Side-chain edits in a nanobody modelled against a DUF6514 family protein

A phenylalanine on a β-strand was the most distinctive residue of the site studied here, on a DUF6514 family protein from Pygmaiobacter massiliensis. The third complementarity-determining region (CDR3) of a 126-residue nanobody ran alongside this strand, pairing with its backbone.

The target sequence, possibly a single domain, was: MPLMQGTVVKQQKILSNQKQLEYLLLSCPYLDKQSYSVEVVSEKDGHRQFAIIEQVTCCSEKAYAYFDSLVSAAVRPETLHEMLYELIAQ

The starting nanobody was: QVQLQESGGGLVQAGGSLTLSCAVSGLTSRIDAVGWFRQAPGKEREFVAAIRLSDDTTYYTDSVKGRFTISRDNAKNTVFLQMNSLKPEDTAVYYCAAETRVRVPGVRLTTGDRYWGQGTQVTVSS

Backbone model:
Amino acid sequence: MPLMQGTVVKQQKILSNQKQLEYLLLSCPYLDKQSYSVEVVSEKDGHRQFAIIEQVTCCSEKAYAYFDSLVSAAVRPETLHEMLYELIAQ
Amino acid sequence: QVQLQESGGGLVQAGGSLTLSCAVSGLTSRIDAVGWFRQAPGKEREFVAAIRLSDDTTYYTDSVKGRFTISRDNAKNTVFLQMNSLKPEDTAVYYCAAETRVRVPGVRLTTGDRYWGQGTQVTVSS
């Protein structure tokens, strides 16, 4: 579903360097289980820039841990790919 | 880079109908979807309806299914929300939204932008 993808299972907003950042952890059916996607949104002056990595993992524990790490590091849409893949490679 | 202009809001009696319009201009060739959100006093902005421009697939929140219809004018980059059987709980400021999407080859990364209009008031009296 455009403008909203999957079910939001965790959401957190922070303010970093005068930009509002919003993190979304999304769950979608995949085969007979759930797959998790991560979205980061940056908002300035009513304009929202976003990045999504789909089907990051089917493990909810890993998904929530990745989410928390991205929030703690104030990851931006433009760096999401690099930062998430570093987390996955650990 | 994308501008959205809403029109068609107003005051209407319960059971009545309104049509909202959203004119989309600027760099429109990259727009993946257009949709409508609404915000009632004291509530969070909530999704109402969207249309994917590549294939006209439509999406609705449950509370408006069967009453609201989203459509577009193929020639004019204009999206409509036909609202029928209006209820007092439909009272809100209605916002048009547009989304651009770019898939990055070789990875499962999608990036893009979301744009909002200024909003149009819809008031449904009992």

All structures and outcomes came from computation, and none was measured in an assay. Numbering is sequential along each chain and follows no antibody scheme. Every mutant carried two edits to the binder and was compared with the parent, the best design up to that point.

The first mutant, Leu109Pro with Arg114Met, was classified as strongly affinity-reducing in prediction. In the parent's CDR3, Leu109 rested on target Ile53 and His81, while Arg114 formed a salt bridge with target Glu39 and lay against Phe50. Methionine cannot form that bridge, and proline restricts the backbone, but no reliable complex emerged to show which mattered.

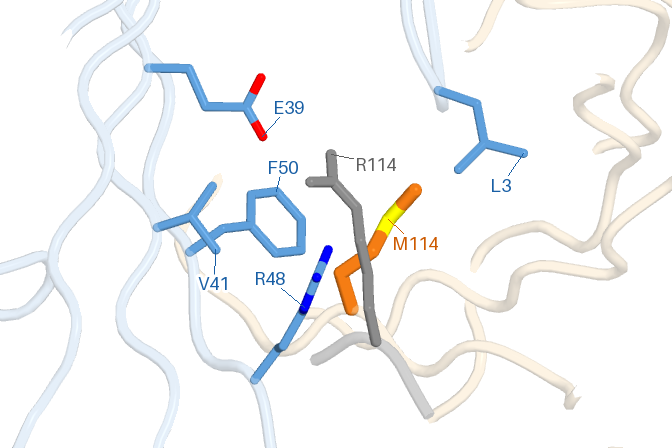
Arg114Met near target Glu39, Arg48 and Phe50, with the old side chain gray, the new one orange and target residues blue. The close-ups each come from a single predicted structure, whose polar contacts are dashed; the description keeps to bonds found in a majority of the models.

Swapping in Tyr59Leu and Thr100Met gave a much weaker predicted binder. Tyr59, in CDR2, had covered target Met1 and Pro2, whereas Thr100 only grazed target Phe50. The mutant could not be placed with confidence, leaving the cause unresolved.

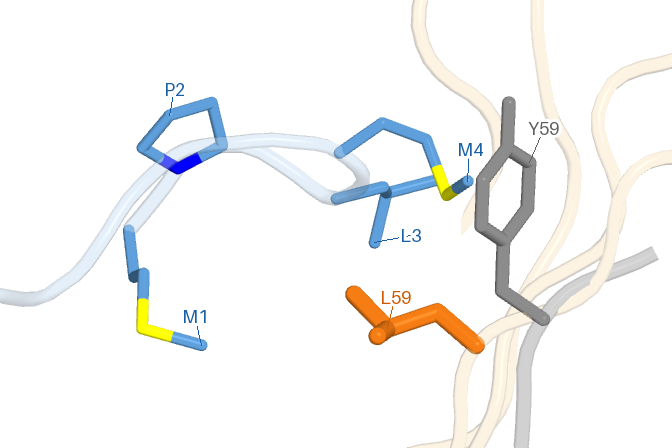
Tyr59Leu beside target Met1, Pro2, Leu3 and Met4.

When Tyr59Val and Asp113Gln were included, the binder was expected to underperform the parent. Asp113 had hydrogen-bonded to target His47, and glutamine kept its polarity while adding length and removing charge. Without a dependable pose, this could not be separated from the loss of the ring at 59.

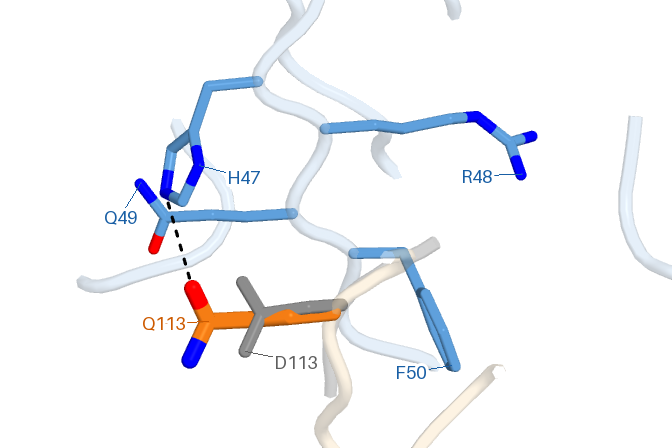
Asp113Gln near target His47, Arg48 and Gln49.

With Arg101Tyr and Tyr115Asp in place, predicted binding fell below the parent's. These CDR3 residues had leaned on target Phe50 and His47, respectively. The pair also made the loop more acidic, possibly a poor match for a site containing Glu39 and Glu54, although the pose was too uncertain to tell.

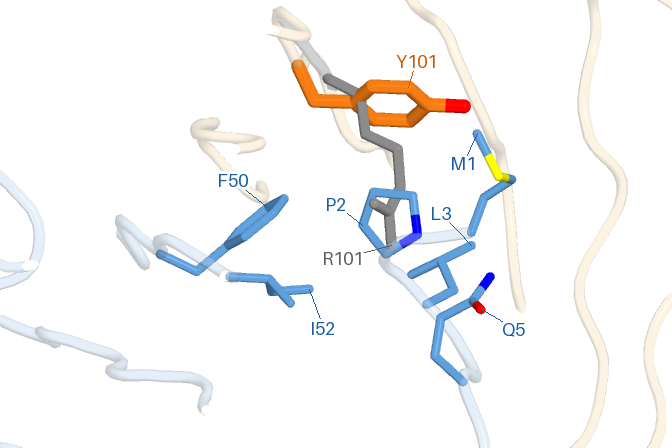
Arg101Tyr near target Leu3, Phe50 and Ile52.

The mutant combining Arg108His and Tyr115Arg was classed as lowering predicted affinity. Arg108 had paired its backbone with target Glu54 and lain along Glu54 and Gln55. Histidine offers less reach and little charge, and the second edit removed the ring beside target His47. No convincing arrangement of the chains was found.

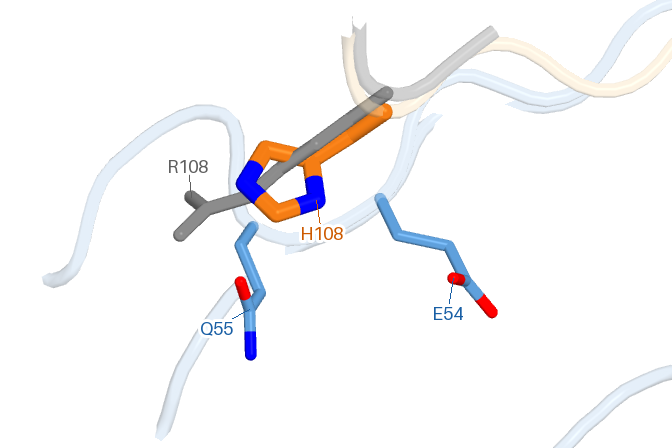
Arg108His beside target Glu54 and Gln55.

Introducing Tyr59Asn and Tyr115Arg left a weaker binder in the model. Both aromatic contacts, one on target Met1 and Pro2 and the other on His47, were entrusted to polar side chains, and the placement became uncertain. Tyr115Arg had now appeared in two losses, though never alone.

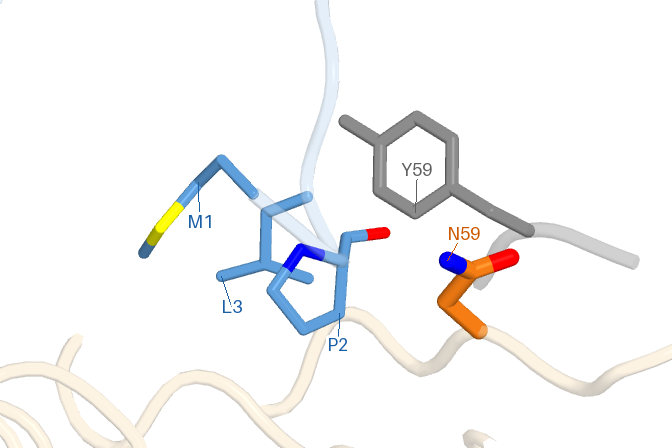
Tyr59Asn near target Met1, Pro2 and Leu3.

As long as it carried Arg108Thr and Thr110Leu, the binder was predicted to fall far short of the parent. The original residues had made backbone hydrogen bonds to target Glu54 and Ile52. Such bonds do not require a particular side chain, so the lack of a credible pose may have reflected altered packing or loop shape.

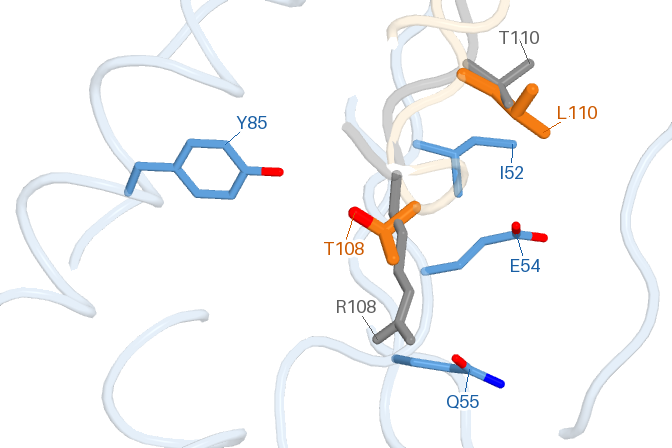
Arg108Thr and Thr110Leu near target Ile52, Glu54, Gln55 and Tyr85.

With Arg108Tyr and Asp113Trp, the binder performed far worse in prediction and had no well-defined pose. Large rings replaced charged residues near both ends of the paired segment, at target Glu54 and His47. These polar surroundings plausibly suited the original side chains better.

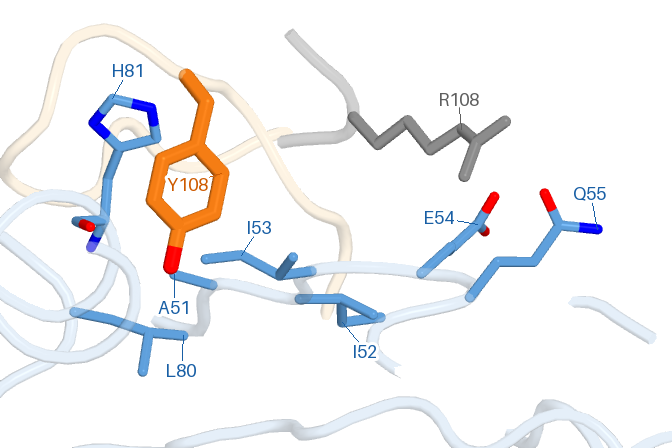
Arg108Tyr, overlaid on the parent's pose, near target Ile53, Glu54 and Gln55.

For Arg108Ser with Arg114Tyr, the computed verdict was a large loss of affinity. The mutant gave up the arginines that had met target Glu54 and Glu39, and could not be docked reliably. Arg108 had now been replaced in four losing mutants, which suggested, without proving, that its long cationic side chain was useful.

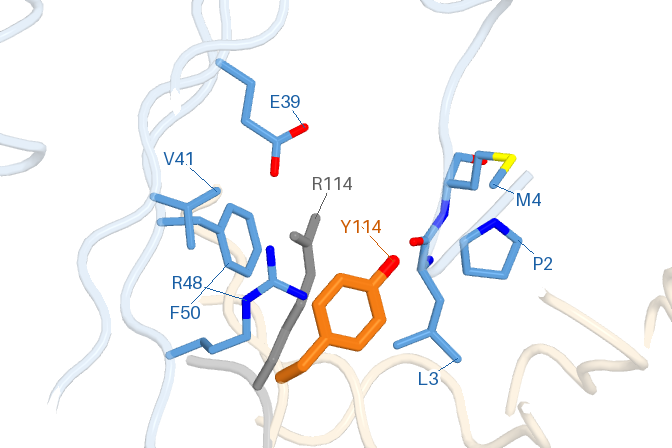
Arg114Tyr, overlaid on the parent's pose, near target Glu39, Val41 and Phe50.

Substituting Val102Ile and Leu109Pro produced a much weaker predicted binder, with no trustworthy complex. Val102 had no steady contact with the target, making proline the likelier cause. It shortened the side chain facing target Ile53 and His81 and could have distorted the neighbouring backbone pairing.

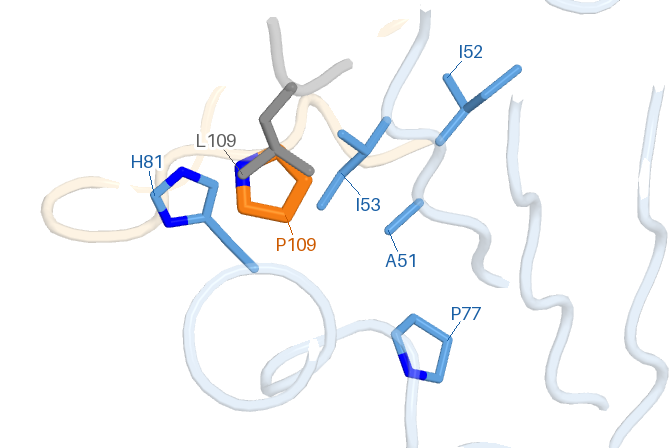
Leu109Pro near target Ala51, Ile53 and His81.

When Asp113Asn and Arg114Leu were included, the binder was expected to track the parent closely. Asn113 preserved the hydrogen bond to target His47. Leu114 lost the salt bridge to target Glu39 and the contact with Phe50, but kept the backbone bond to Arg48 and settled against that residue. The two charges therefore appeared dispensable, at least when removed together.

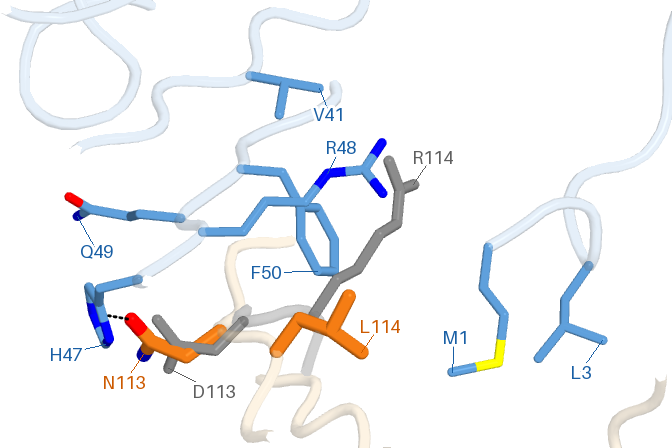
Arg114Leu and Asp113Asn near target His47, Arg48 and Phe50.

With Leu109Ser and Arg114Leu in place, predicted binding dropped sharply and the pose became unreliable. Since Leu114 had just been tolerated, albeit with another partner, suspicion fell on Ser109. A small hydroxyl side chain would poorly replace leucine against target Ile53 and His81.

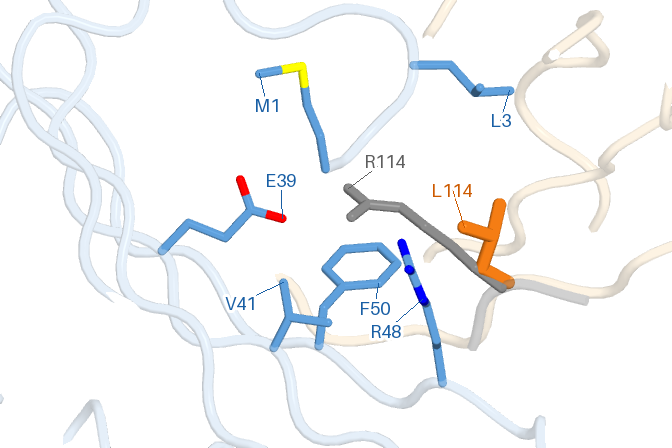
Arg114Leu near target Glu39, Val41, Arg48 and Phe50.

The mutant bearing Val34Thr and Arg114Tyr was classified as enhancing predicted affinity, and it became the parent. Tyr114 retained the backbone bond to target Arg48, exchanged the Glu39 salt bridge for a hydrogen bond, and packed against Met1, Pro2 and Val41 as well as Phe50. Position 34, in CDR1, only brushed target Leu3 before and after. The ring was thus the more plausible source of the gain, since it could cover a largely nonpolar patch while still satisfying the glutamate. Its earlier failure may have been due to the accompanying Arg108Ser.

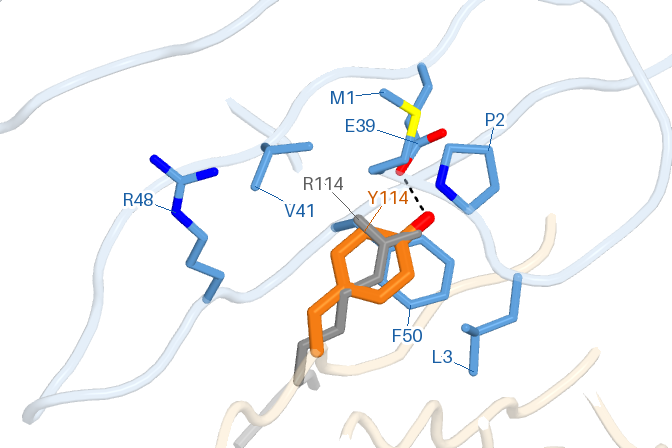
Arg114Tyr among target Met1, Pro2, Glu39, Val41 and Phe50.

Swapping in Thr111Val and Asp113Glu left predicted binding about level with the new parent, which was retained. Valine, similar to threonine in shape, sat on target Ala51 as before. Glu113 moved from target His47 to Gln49, losing the hydrogen bond, and contacts of binder Tyr114 with Met1 and binder Tyr115 with His47 also lapsed, at no evident net cost.

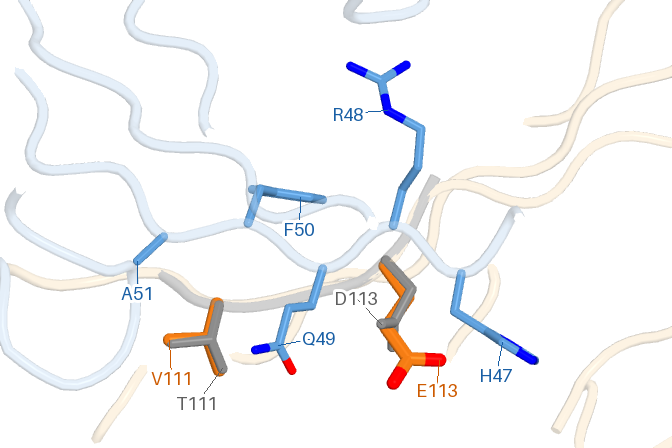
Asp113Glu and Thr111Val near target His47, Gln49 and Ala51.

Once Ala33Ser and Tyr59Ser were included, the binder was predicted to outbind the parent, and both edits were carried forward. In that parent, Ala33 and Tyr59 had only skimmed the target's N-terminus. Ser33 now packed on target Leu3 and Ser59 on Met4, while binder Thr57 reached Met4 and binder Asp113 reached Gln49. Removing the ring may have let the terminus settle closer, although the earlier losses with leucine, valine and asparagine at 59, in other combinations, cautioned against a simple size rule.

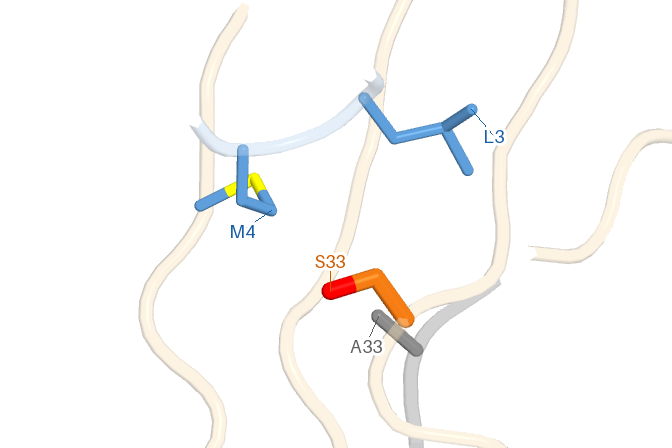
Ala33Ser beside target Leu3 and Met4.

With Thr58Leu and Ala97Ile in place, the binder underperformed the parent in the model. Ile97 pressed on target Leu3, which alanine had scarcely reached, and position 58 remained marginal to Met4. Binder Arg103 gained a salt bridge to target Glu54, but binder Ala50 lost its contact with Met4. The added bulk may have displaced the terminus, though the contacts did not clearly explain the loss.

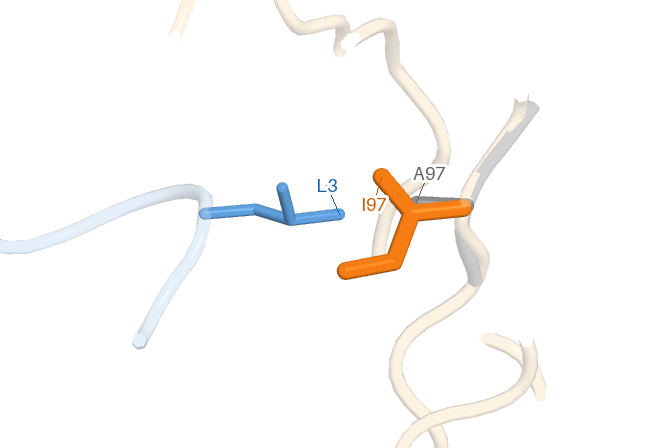
Ala97Ile beside target Leu3.

The pairing of Leu109Ile with Tyr115Trp was classed as reducing predicted affinity. Ile109 kept target Ile53 and His81 and added Ala51, while Trp115 lay on target His47 as tyrosine had. These contacts did not account for the decline, and even conservative replacements evidently could carry a cost.

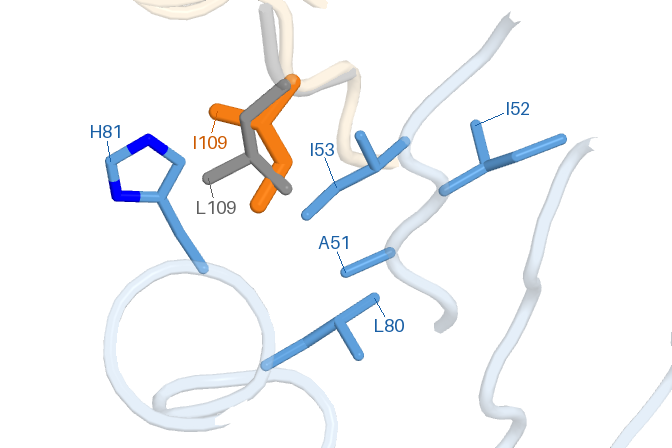
Leu109Ile near target Ala51, Ile53 and His81.

Exchanging residues to give Ser59Thr and Asp113Phe yielded a far weaker predicted binder that could not be positioned reliably. Threonine added a methyl group beside target Met4, and phenylalanine could not reproduce the aspartate's hydrogen bond to target His47. The result echoed the tryptophan mutant and suggested that position 113 accommodated rings poorly.

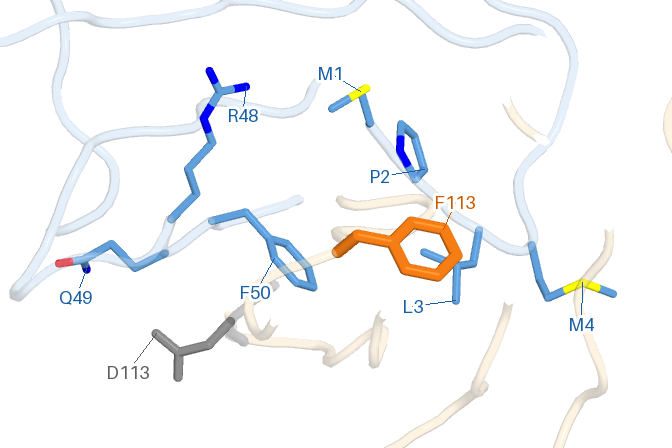
Asp113Phe, overlaid on the parent's pose, near target Arg48, Gln49 and Phe50.

When Val107Thr and Asp113Glu were included, the binder was expected to outperform the parent, and both were kept. Val107 by then had no steady contact, and Thr107 just touched target His81. Glu113 hydrogen-bonded to target His47, unlike in its earlier appearance, and packed on Gln49. Binder Arg108 regained its backbone bond to target Glu54, while binder Tyr115 left His47. Better seating at both ends of the paired segment may have explained the gain, but neither edit could be credited alone.

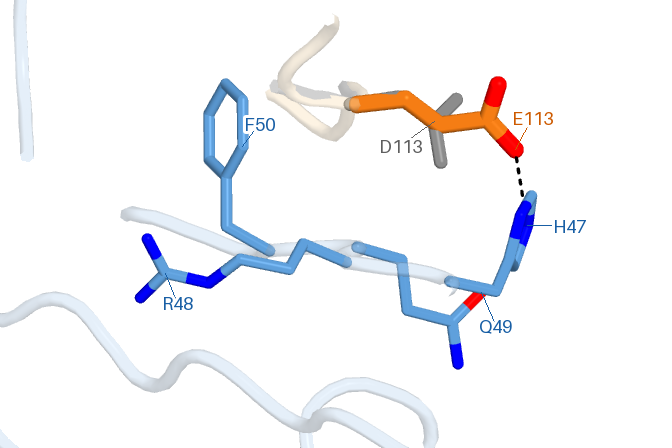
Asp113Glu near target His47, Arg48 and Gln49.

This mutant was the best design overall, carrying Ala33Ser, Val34Thr, Tyr59Ser, Val107Thr, Asp113Glu and Arg114Tyr. Its predicted binding was far better than that of the starting nanobody, although the interface was modelled with only moderate confidence.

Its sequence was: QVQLQESGGGLVQAGGSLTLSCAVSGLTSRIDSTGWFRQAPGKEREFVAAIRLSDDTTSYTDSVKGRFTISRDNAKNTVFLQMNSLKPEDTAVYYCAAETRVRVPGTRLTTGEYYWGQGTQVTVSS

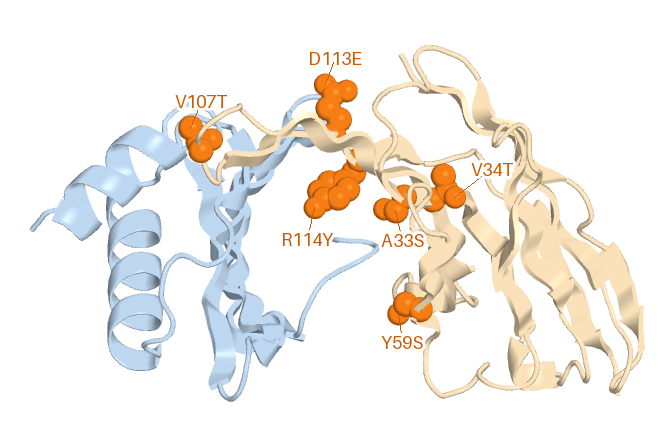
The whole final complex, with the target pale blue, the binder pale orange and side chains differing from the start shown as orange spheres.

Taken together, the predictions favored a CDR3 that paired through binder positions 108, 110, 112 and 114 with the backbone of target Glu54, Ile52, Phe50 and Arg48. Along this segment they favored tyrosine at 114, covering the patch around target Phe50 and hydrogen-bonding to Glu39, and leucine at 109, against target His81. Position 113 suited a polar side chain able to bond to target His47, with glutamate in the best design, and position 111 accepted threonine or valine against target Ala51. Arginines remained at 101 and 108, beside target Glu54.

The target's N-terminus formed the other anchor. There the predictions favored serines at binder positions 33 and 59, against target Leu3 and Met4, alongside the unedited binder Phe37 and Glu99, the latter bonded to the Leu3 backbone. They disfavored mutants that replaced Arg108, Leu109 or Tyr115, placed a ring at 113, or added bulk at 58 and 97. Because the edits always came in pairs, each of these preferences remained an inference.